The surface of this bacterial two-component response regulator poses a mixed chemical problem: small hydrophobic side chains lie on a helix among charged and polar ones. A nanobody that covers the former must also accommodate the latter, repaying the cost of stripping away their water.

Target sequence: MPHHIVIVEDEPVTQARLQSYFTQEGYTVSVTASGAGLREIMQNQPVDLILLDINLPDENGLMLTRALRERSTVGIILVTGRSDRIDRIVGLEMGADDYVTKPLELRELVVRVKNLLWRIDLARQAQPHTQDNCYRFAGYCLNVSRHTLERDGEPIKLTRAEYEMWWHL

Starting nanobody, numbered sequentially along the chain: QVQLQESGGGLVQAGGSLRLSCAASGSTLGIDYAGWYRQAPGKLRELVAAIYSSGRLRYADSVKGRFTISRDNAKNTVYLQMNSLKAEDTAVYYCNALFVDGYDDAEYWGQGTQVTVSS

In silico complex, binder last:
Amino acid sequence: MPHHIVIVEDEPVTQARLQSYFTQEGYTVSVTASGAGLREIMQNQPVDLILLDINLPDENGLMLTRALRERSTVGIILVTGRSDRIDRIVGLEMGADDYVTKPLELRELVVRVKNLLWRIDLARQAQPHTQDNCYRFAGYCLNVSRHTLERDGEPIKLTRAEYEMWWHL
Amino acid sequence: QVQLQESGGGLVQAGGSLRLSCAASGSTLGIDYAGWYRQAPGKLRELVAAIYSSGRLRYADSVKGRFTISRDNAKNTVYLQMNSLKAEDTAVYYCNALFVDGYDDAEYWGQGTQVTVSS
């Protein structure tokens, strides 16, 4: 199944532009103009990544980002205006994975989306599914019960601080 | 050069109907998005209805159930069927269209057509 991207954007032409670009790249694309619409889509379908405009007609997109992150590890890329520098910093603190500013550089945005989805896919493959409670990704095995890391069967020594860094990848 | 030409406006009695057309010329690309907007004197331009390349439709709350947007891709033409017209629908109606070719895109506006609803 192609990844499912939701575009949350109130401005109709920008919404259409984004839908066309990501559809051309082979994604399943849903669009909505509001936070309420996003919640409806998420209730009915799995969503891999959200392109979220901070400025929505029904609610603050930064607060929506926090609410989404409290419940989910879905990819979140914020779309901000040029004058919203503080909103970008706050957005990352609220749990957004990345941000882009208007006017959009669409080829760049497509690359950012691809890279984030790749990281999300790696994280999903690393979910524990063995007796060892081991997250497996990119040839590594991170054992969350024993706080150990292996690569291709060879142990890698970690301090507690290093383990915590790996867990957040 | 792409041009959008609106037609079908005019004077109509309240409760009546009109059908607006927006014909695109000068492009071999299909329309990726089309919208009808309206602007009454002293007010901001507002979206009335939109149709996307996917076929998805969007309507302003004030026109739901009364207006229908549609298109004929072979003619590169977008229509707005307006039924049960009210005095509040009096405005200049503008067609807006987006054409996408890979990562290049272009947005165009028509010149507008007057719709006047008399009571």
């Amino acid at each position: 199944m192609p990844h499912h991207i939701v575009i949350v954007e109130d401005e109709p032409v920008t919404q259409a532009r984004l839908q066309s670009y990501f559809t051309q790249e082979g994604y399943t694309v849903s669009v909505t103009a509001s936070g309420a619409g996003l919640r409806e889509i998420m209730q009915n379908q799995p969503v891999d990544l959200i392109l979220l405009d901070i400025n929505l007609p029904d609610e603050n997109g930064l607060m929506l980002t926090r609410a989404l992150r409290e419940r989910s590890t879905v990819g979140i890329i914020l779309v901000t205006g040029r004058s919203d520098r503080i909103d970008r910093i706050v957005g990352l603190e609220m749990g957004a994975d990345d941000y882009v500013t208007k006017p959009l550089e669409l080829r760049e945005l497509v690359v950012r989306v691809k890279n984030l989805l790749w990281r999300i896919d790696l994280a999903r493959q690393a979910q524990p599914h063995t007796q060892d409670n081991c997250y497996r990704f990119a040839g590594y095995c991170l054992n969350v019960s024993r706080h150990t890391l292996e690569r291709d069967g060879e142990p890698i020594k970690l301090t507690r601080a290093e383990y915590e860094m790996w867990w957040h990848l | 050069q792409v041009q959008l030409q609106e037609s079908g406006g005019g004077l109509v009695q309240a409760g009546g109907s009109l059908r607006l057309s927006c014909a695109a010329s000068g492009s071999t690309l299909g329309i990726d998005y089309a919208g009808w907007y309206r602007q009454a004197p002293g007010k901001l331009r507002e979206l009335v209805a939109a149709i996307y390349s996917s076929g998805r439709l969007r309507y302003a709350d004030s026109v739901k159930g009364r207006f229908t947007i549609s298109r004929d891709n072979a003619k590169n033409t977008v229509y707005l069927q307006m039924n049960s017209l009210k005095a509040e629908d009096t405005a200049v109606y503008y067609c807006n269209a987006l054409f996408v070719d890979g990562y290049d895109d272009a947005e165009y506006w028509g010149q507008g057509t007057q719709v006047t609803v008399s009571s």

All structures and binding effects here are computed from modelled interfaces, and none is measured.

At the start, the binder's Y33, L98 and E107 gather around the target's V13. Its CDR2 reaches target D10 and Q15, while CDR3 extends along the helix from R17 to E25. Every mutation is made on the binder, in the running best of the moment.

The first design carries R56→S in CDR2, which pushes predicted binding upward. Arginine donates a hydrogen bond to the target's Q15, whereas serine keeps no lasting contact. That bond may not repay the cost of immobilizing a long, well-hydrated side chain. S56 is carried forward.

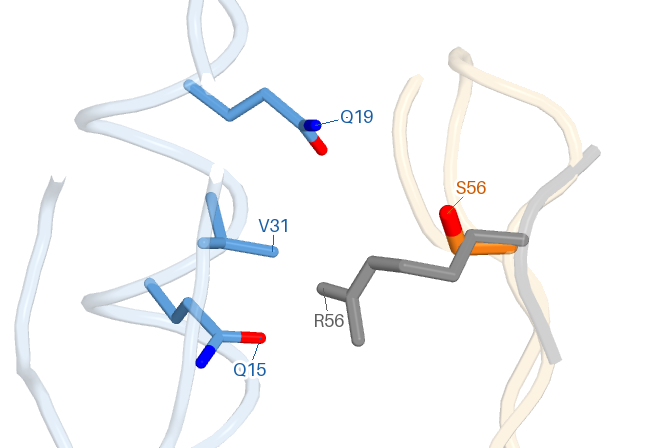
R56→S beside target Q15, Q19 and V31, with the old side chain gray, the new one orange and target residues blue. The close-ups each come from a single predicted structure, whose polar contacts are dashed; only those that persist from model to model count as bonds in the text.

Predicted binding after D32→T, in CDR1, is about the same. Aspartate hydrogen-bonds to the target's S20, which threonine only grazes, and the binder's Y52 loses its packing against target Q15. The exposed hydrogen bond seems to be worth little, perhaps because water is an equally good partner. The running best is unchanged.

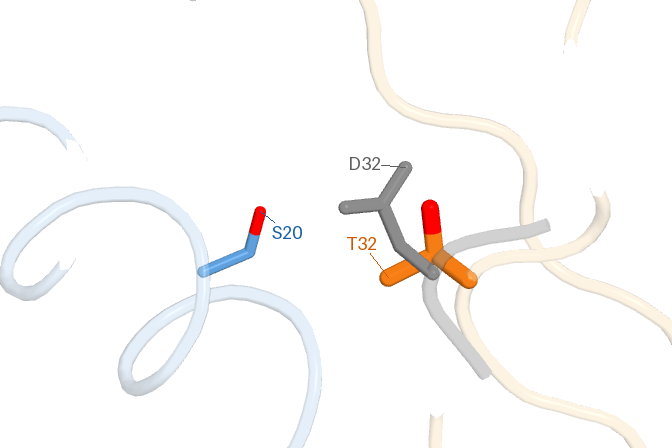
D32→T beside target S20.

Next come Y33→W, Y52→L and D105→E together: predicted binding is far down against the running best. Before the change, Y33 covers the target's P12, V13 and A16, Y52 meets Q15 and A16, and D105 forms a salt bridge with R17. The variant has no reliable placement. A larger ring, a lost hydroxyl and a longer acid could each disturb the fit, and all are discarded without any being singled out.

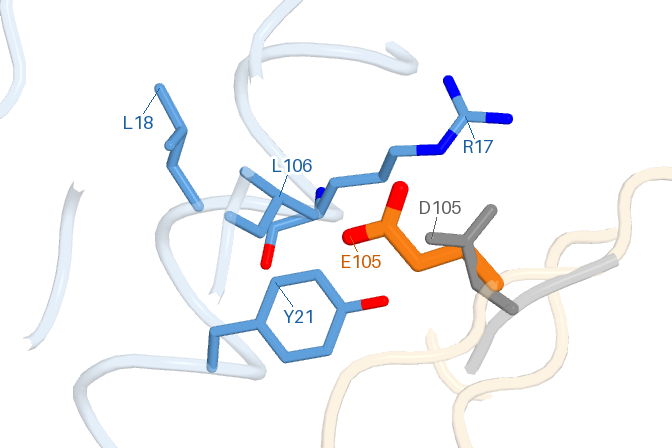
D105→E overlaid on the earlier pose, near target R17, L18, Y21 and L106.

Relative to the running best, R58→M in CDR2 makes the predicted interaction weaker. Arginine hydrogen-bonds to the backbone of the target's D10. Methionine cannot donate that bond and finds no replacement contact in this pose, which probably explains the loss. R58 stays.

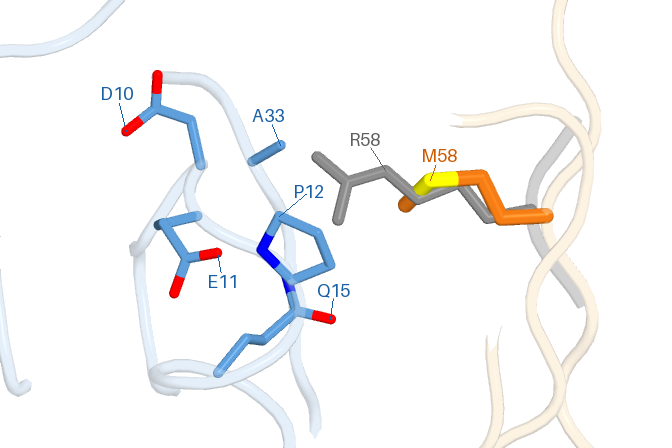
R58→M near target D10, E11 and P12.

The combination of D32→N, Y33→V and D105→S pushes predicted binding upward. Valine retains contact with the target's V13 and A16, asparagine merely brushes A16 and S20, and serine replaces the salt bridge to R17 with a hydrogen bond. Elsewhere, the binder's Y37 gains a hydrogen bond to target E11, A50 meets P12, and R58 rests against D10. Binder Y52 leaves target A16, and CDR3 loses backbone hydrogen bonds to Y21 and Q24. Smaller side chains may let the body of the nanobody settle closer to the start of the helix. The credit belongs to the group, and all three are kept.

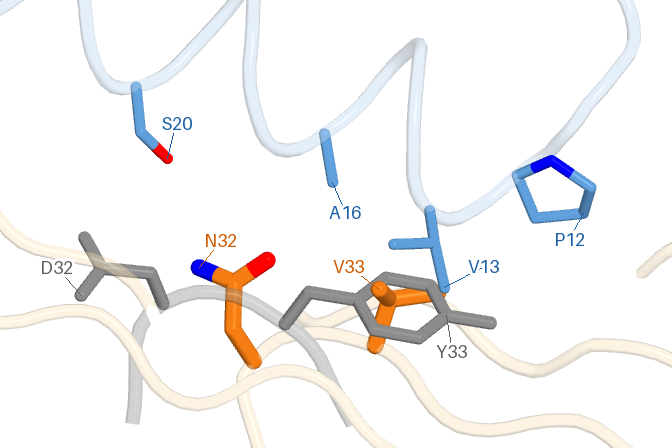
Y33→V and D32→N beside target P12, V13, A16 and S20.

Predicted binding after Y52→N, Y103→S and E107→I is much weaker. In the running best, Y52 lies against the target's P12 and Q15, Y103 against Y21, Q24 and E25, and E107 against V13. Removing two aromatic rings while introducing a branched hydrophobe leaves the model unable to settle on a complex. The responsible mutation cannot be identified, and none is retained.

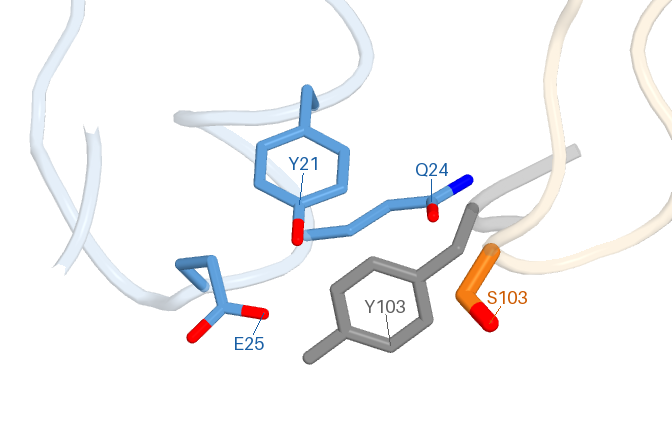
Y103→S near target Y21, Q24 and E25.

R58→M is tried again on the updated binder: predicted binding is flat against the running best. Arginine's contacts with the target's D10, including the backbone hydrogen bond, are lost, but this time methionine reaches P12. Nonpolar contact plausibly offsets the polar loss, so the cost of a mutation depends on what its surroundings offer. R58 remains.

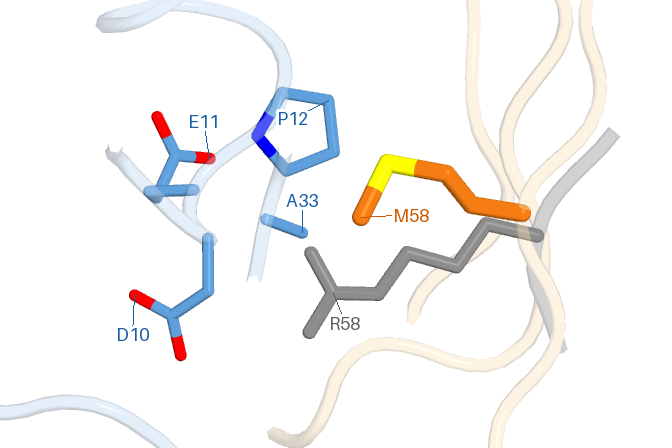
R58→M near target D10, E11, P12 and A33.

Relative to the running best, L98→P with Y103→G in CDR3 makes the predicted interaction stronger. Leucine spans the target's V13, A16 and R17, while proline touches only V13. Glycine gives up tyrosine's contacts with Y21 and E25 and only skims Q24. The nanobody shifts, and its Y52 now lies against target D10 and A33 and hydrogen-bonds to the D10 backbone. Binder R58 lets go of D10, and Y37 loses its bond to target E11. Proline restricts a backbone and glycine frees it, so the pair may reshape CDR3 in a way that seats Y52 better. Both are carried forward.

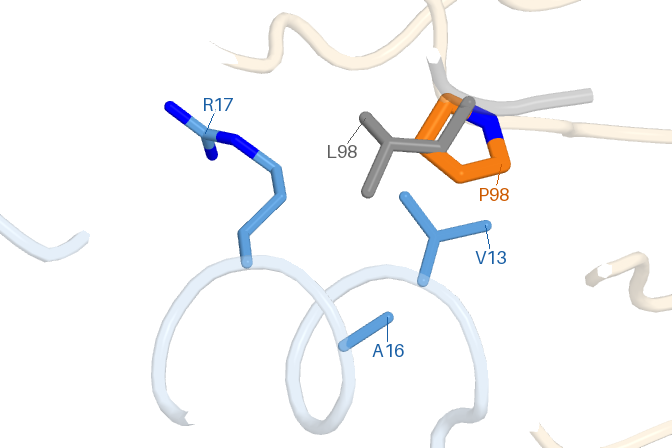
L98→P beside target V13, A16 and R17.

The set Y52→R, S53→G and S105→Y pushes predicted binding sharply downward, and no dependable pose emerges. It replaces the ring that touches the target's D10, P12, Q15 and A33, removes the serine that hydrogen-bonds to Q19, and adds bulk where the binder's backbone bonds to R17. Losing the ring is a plausible cause, but the effects cannot be separated. The set is dropped.

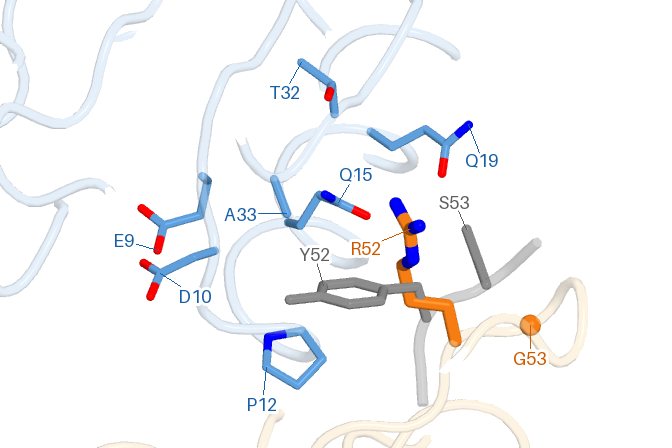
Y52→R and S53→G overlaid on the earlier pose, near target D10, P12, Q15, Q19 and A33.

Predicted binding after D101→E and G103→Y is weaker. Neither acid at 101 holds a contact with the target. The restored tyrosine recovers none of its former partners and loses glycine's light touch on target Q24. The contacts explain little, although the loop may now need glycine's flexibility. The running best stands.

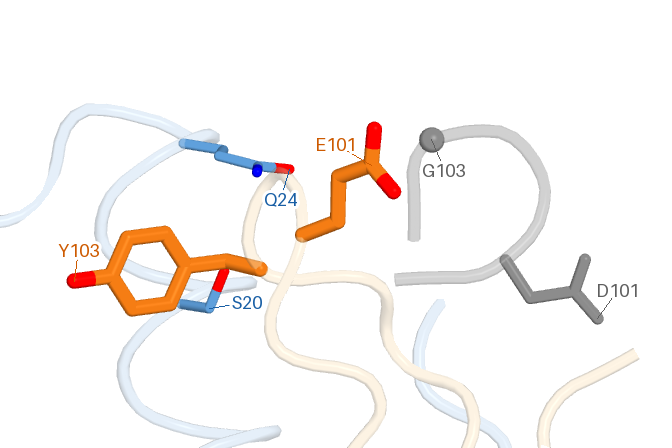
G103→Y and D101→E near target S20 and Q24, with the earlier binder overlaid on the new pose.

D104→E with S105→G, also in CDR3: predicted binding is down against the running best. The longer acid loses a marginal contact with the target's Q24, and the backbone hydrogen bond from binder position 105 to target R17 fades to a slight touch. Glycine has the same backbone bonding groups as serine, so the loss may reflect a looser loop. Neither mutation is kept.

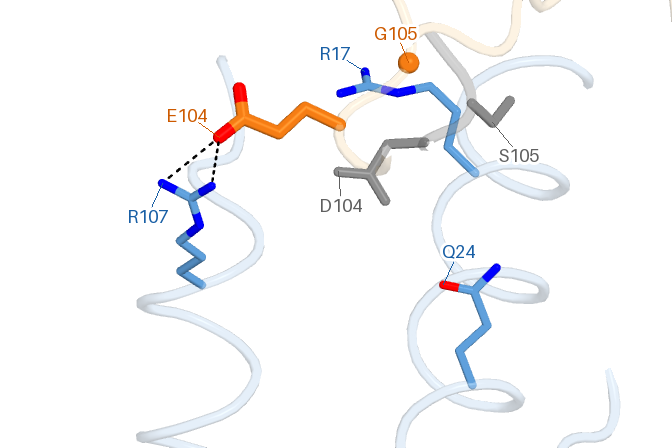
S105→G and D104→E near target R17, Q24 and R107.

Relative to the running best, P98→I makes the predicted interaction far weaker. Proline sits against the target's V13, and with isoleucine the model finds no convincing arrangement. Hydrophobicity alone is evidently insufficient. Since leucine was accommodated in the earlier pose, the present one may depend on proline's compact ring or constrained backbone. P98 stays.

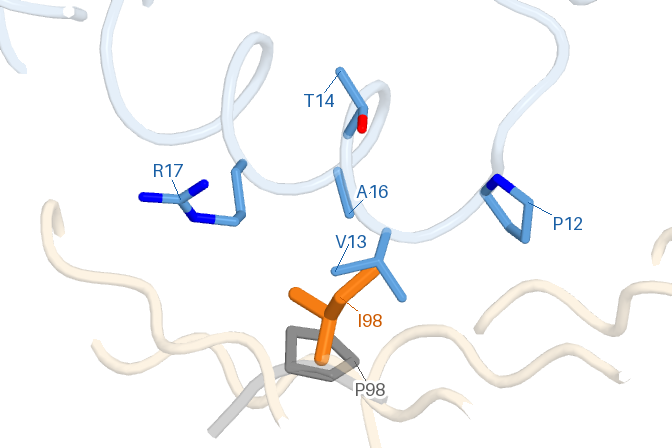
P98→I overlaid on the earlier pose, near target P12, V13, A16 and R17.

In CDR1, G30→S pushes predicted binding downward. Neither residue makes a persistent contact with the target, yet the binder's S105 loses its backbone hydrogen bond to target R17. An indirect effect through loop shape is possible, but the contacts do not reveal how. Glycine is retained.

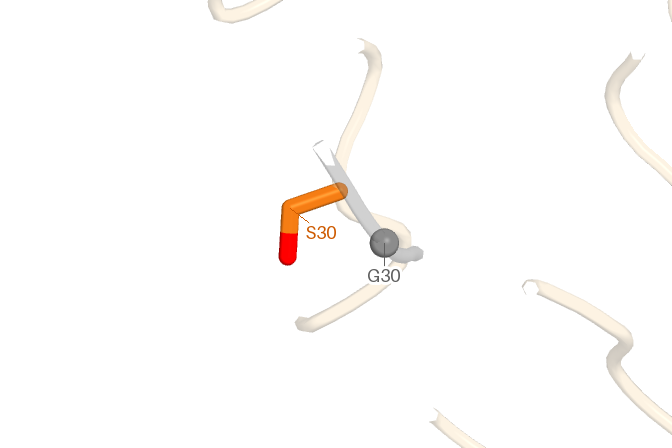
G30→S, with no target residue close enough to be drawn.

Predicted binding after A50→W, in CDR2, is far weaker. Alanine's methyl group rests on the target's P12, and the tryptophan variant cannot be placed with confidence. The likely reason is steric: where a methyl already reaches the target, there is little room for an indole. A50 stays.

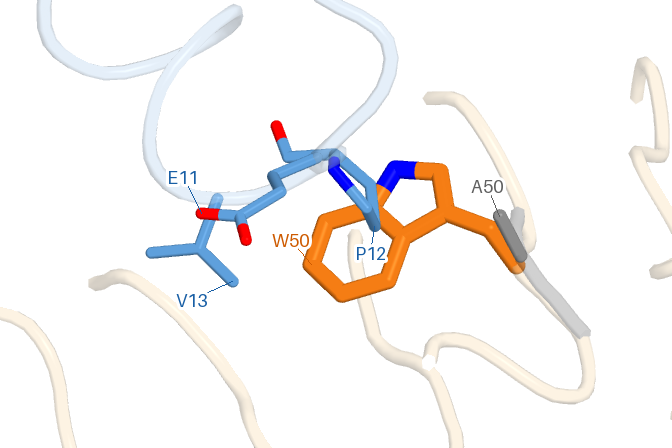
A50→W overlaid on the earlier pose, near target E11, P12 and V13.

G103→Y returns, now with D104→T: predicted binding is down against the running best. Both positions lose their faint contact with the target's Q24. The binder's Y37 regains its hydrogen bond to target E11, but its E107 leaves V13. Both designs that restore Y103 fare worse, which suggests a preference for glycine here, though neither isolates it. The pair is set aside.

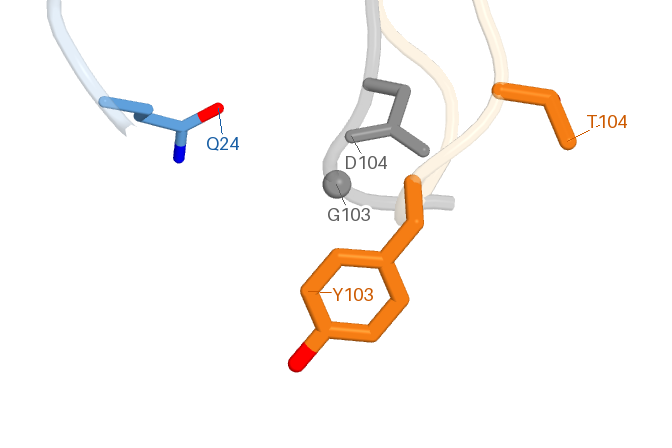
D104→T and G103→Y near target Q24.

Relative to the running best, L29→G, P98→L and S105→D make the predicted interaction much weaker, with no trustworthy pose. L29 has no regular contact with the target but may support CDR1, while P98 touches target V13 and S105 bonds to R17. The two reversions restore residues that worked in the starting design and may no longer suit the altered loop, although L29→G could also be responsible. None is adopted.

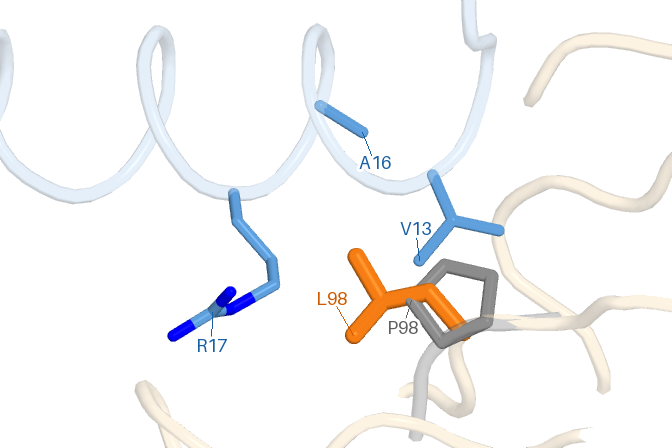
P98→L near target V13, A16 and R17.

The best design overall combines D32→N, Y33→V, R56→S, L98→P, Y103→G and D105→S. It is predicted to bind far better than the starting nanobody, through a confidently modelled interface.

Final sequence: QVQLQESGGGLVQAGGSLRLSCAASGSTLGINVAGWYRQAPGKLRELVAAIYSSGSLRYADSVKGRFTISRDNAKNTVYLQMNSLKAEDTAVYYCNAPFVDGGDSAEYWGQGTQVTVSS

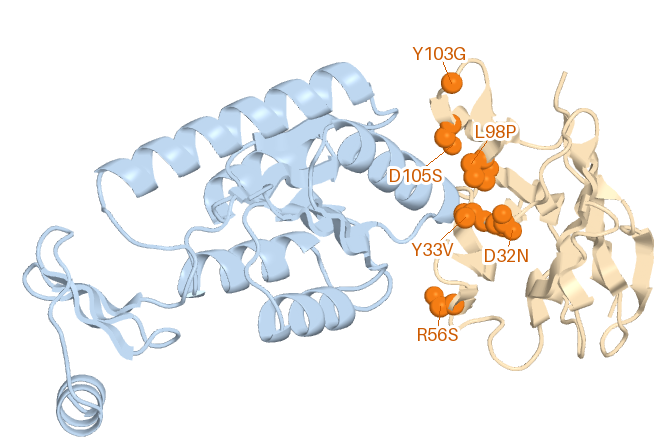
The final complex, with the target pale blue, the binder pale orange and the side chains that differ from the start as orange spheres.

The predictions favor a close, compact fit around the target's P12 and V13. Binder V33, L47 and A50 cover P12, while V33, N96, P98 and E107 surround V13. Single mutations support a small side chain at 50 and proline at 98; the evidence for valine at 33 comes only from combinations. Beside this core, the favored binder has tyrosine at 52, offering a broad ring and a hydrogen bond to the target's D10 backbone. Its S53 bonds to target Q19, the backbone of S105 bonds to R17, and R58 rests against P57.

Away from the core, the models prefer serine to arginine at binder position 56, and glycine at 30 and probably 103. They disfavor bulk at 50, replacing P98 and, less certainly, removing the ring at 52. They also give little reason to preserve every exposed hydrogen bond or salt bridge, since several are given up as predicted binding improves.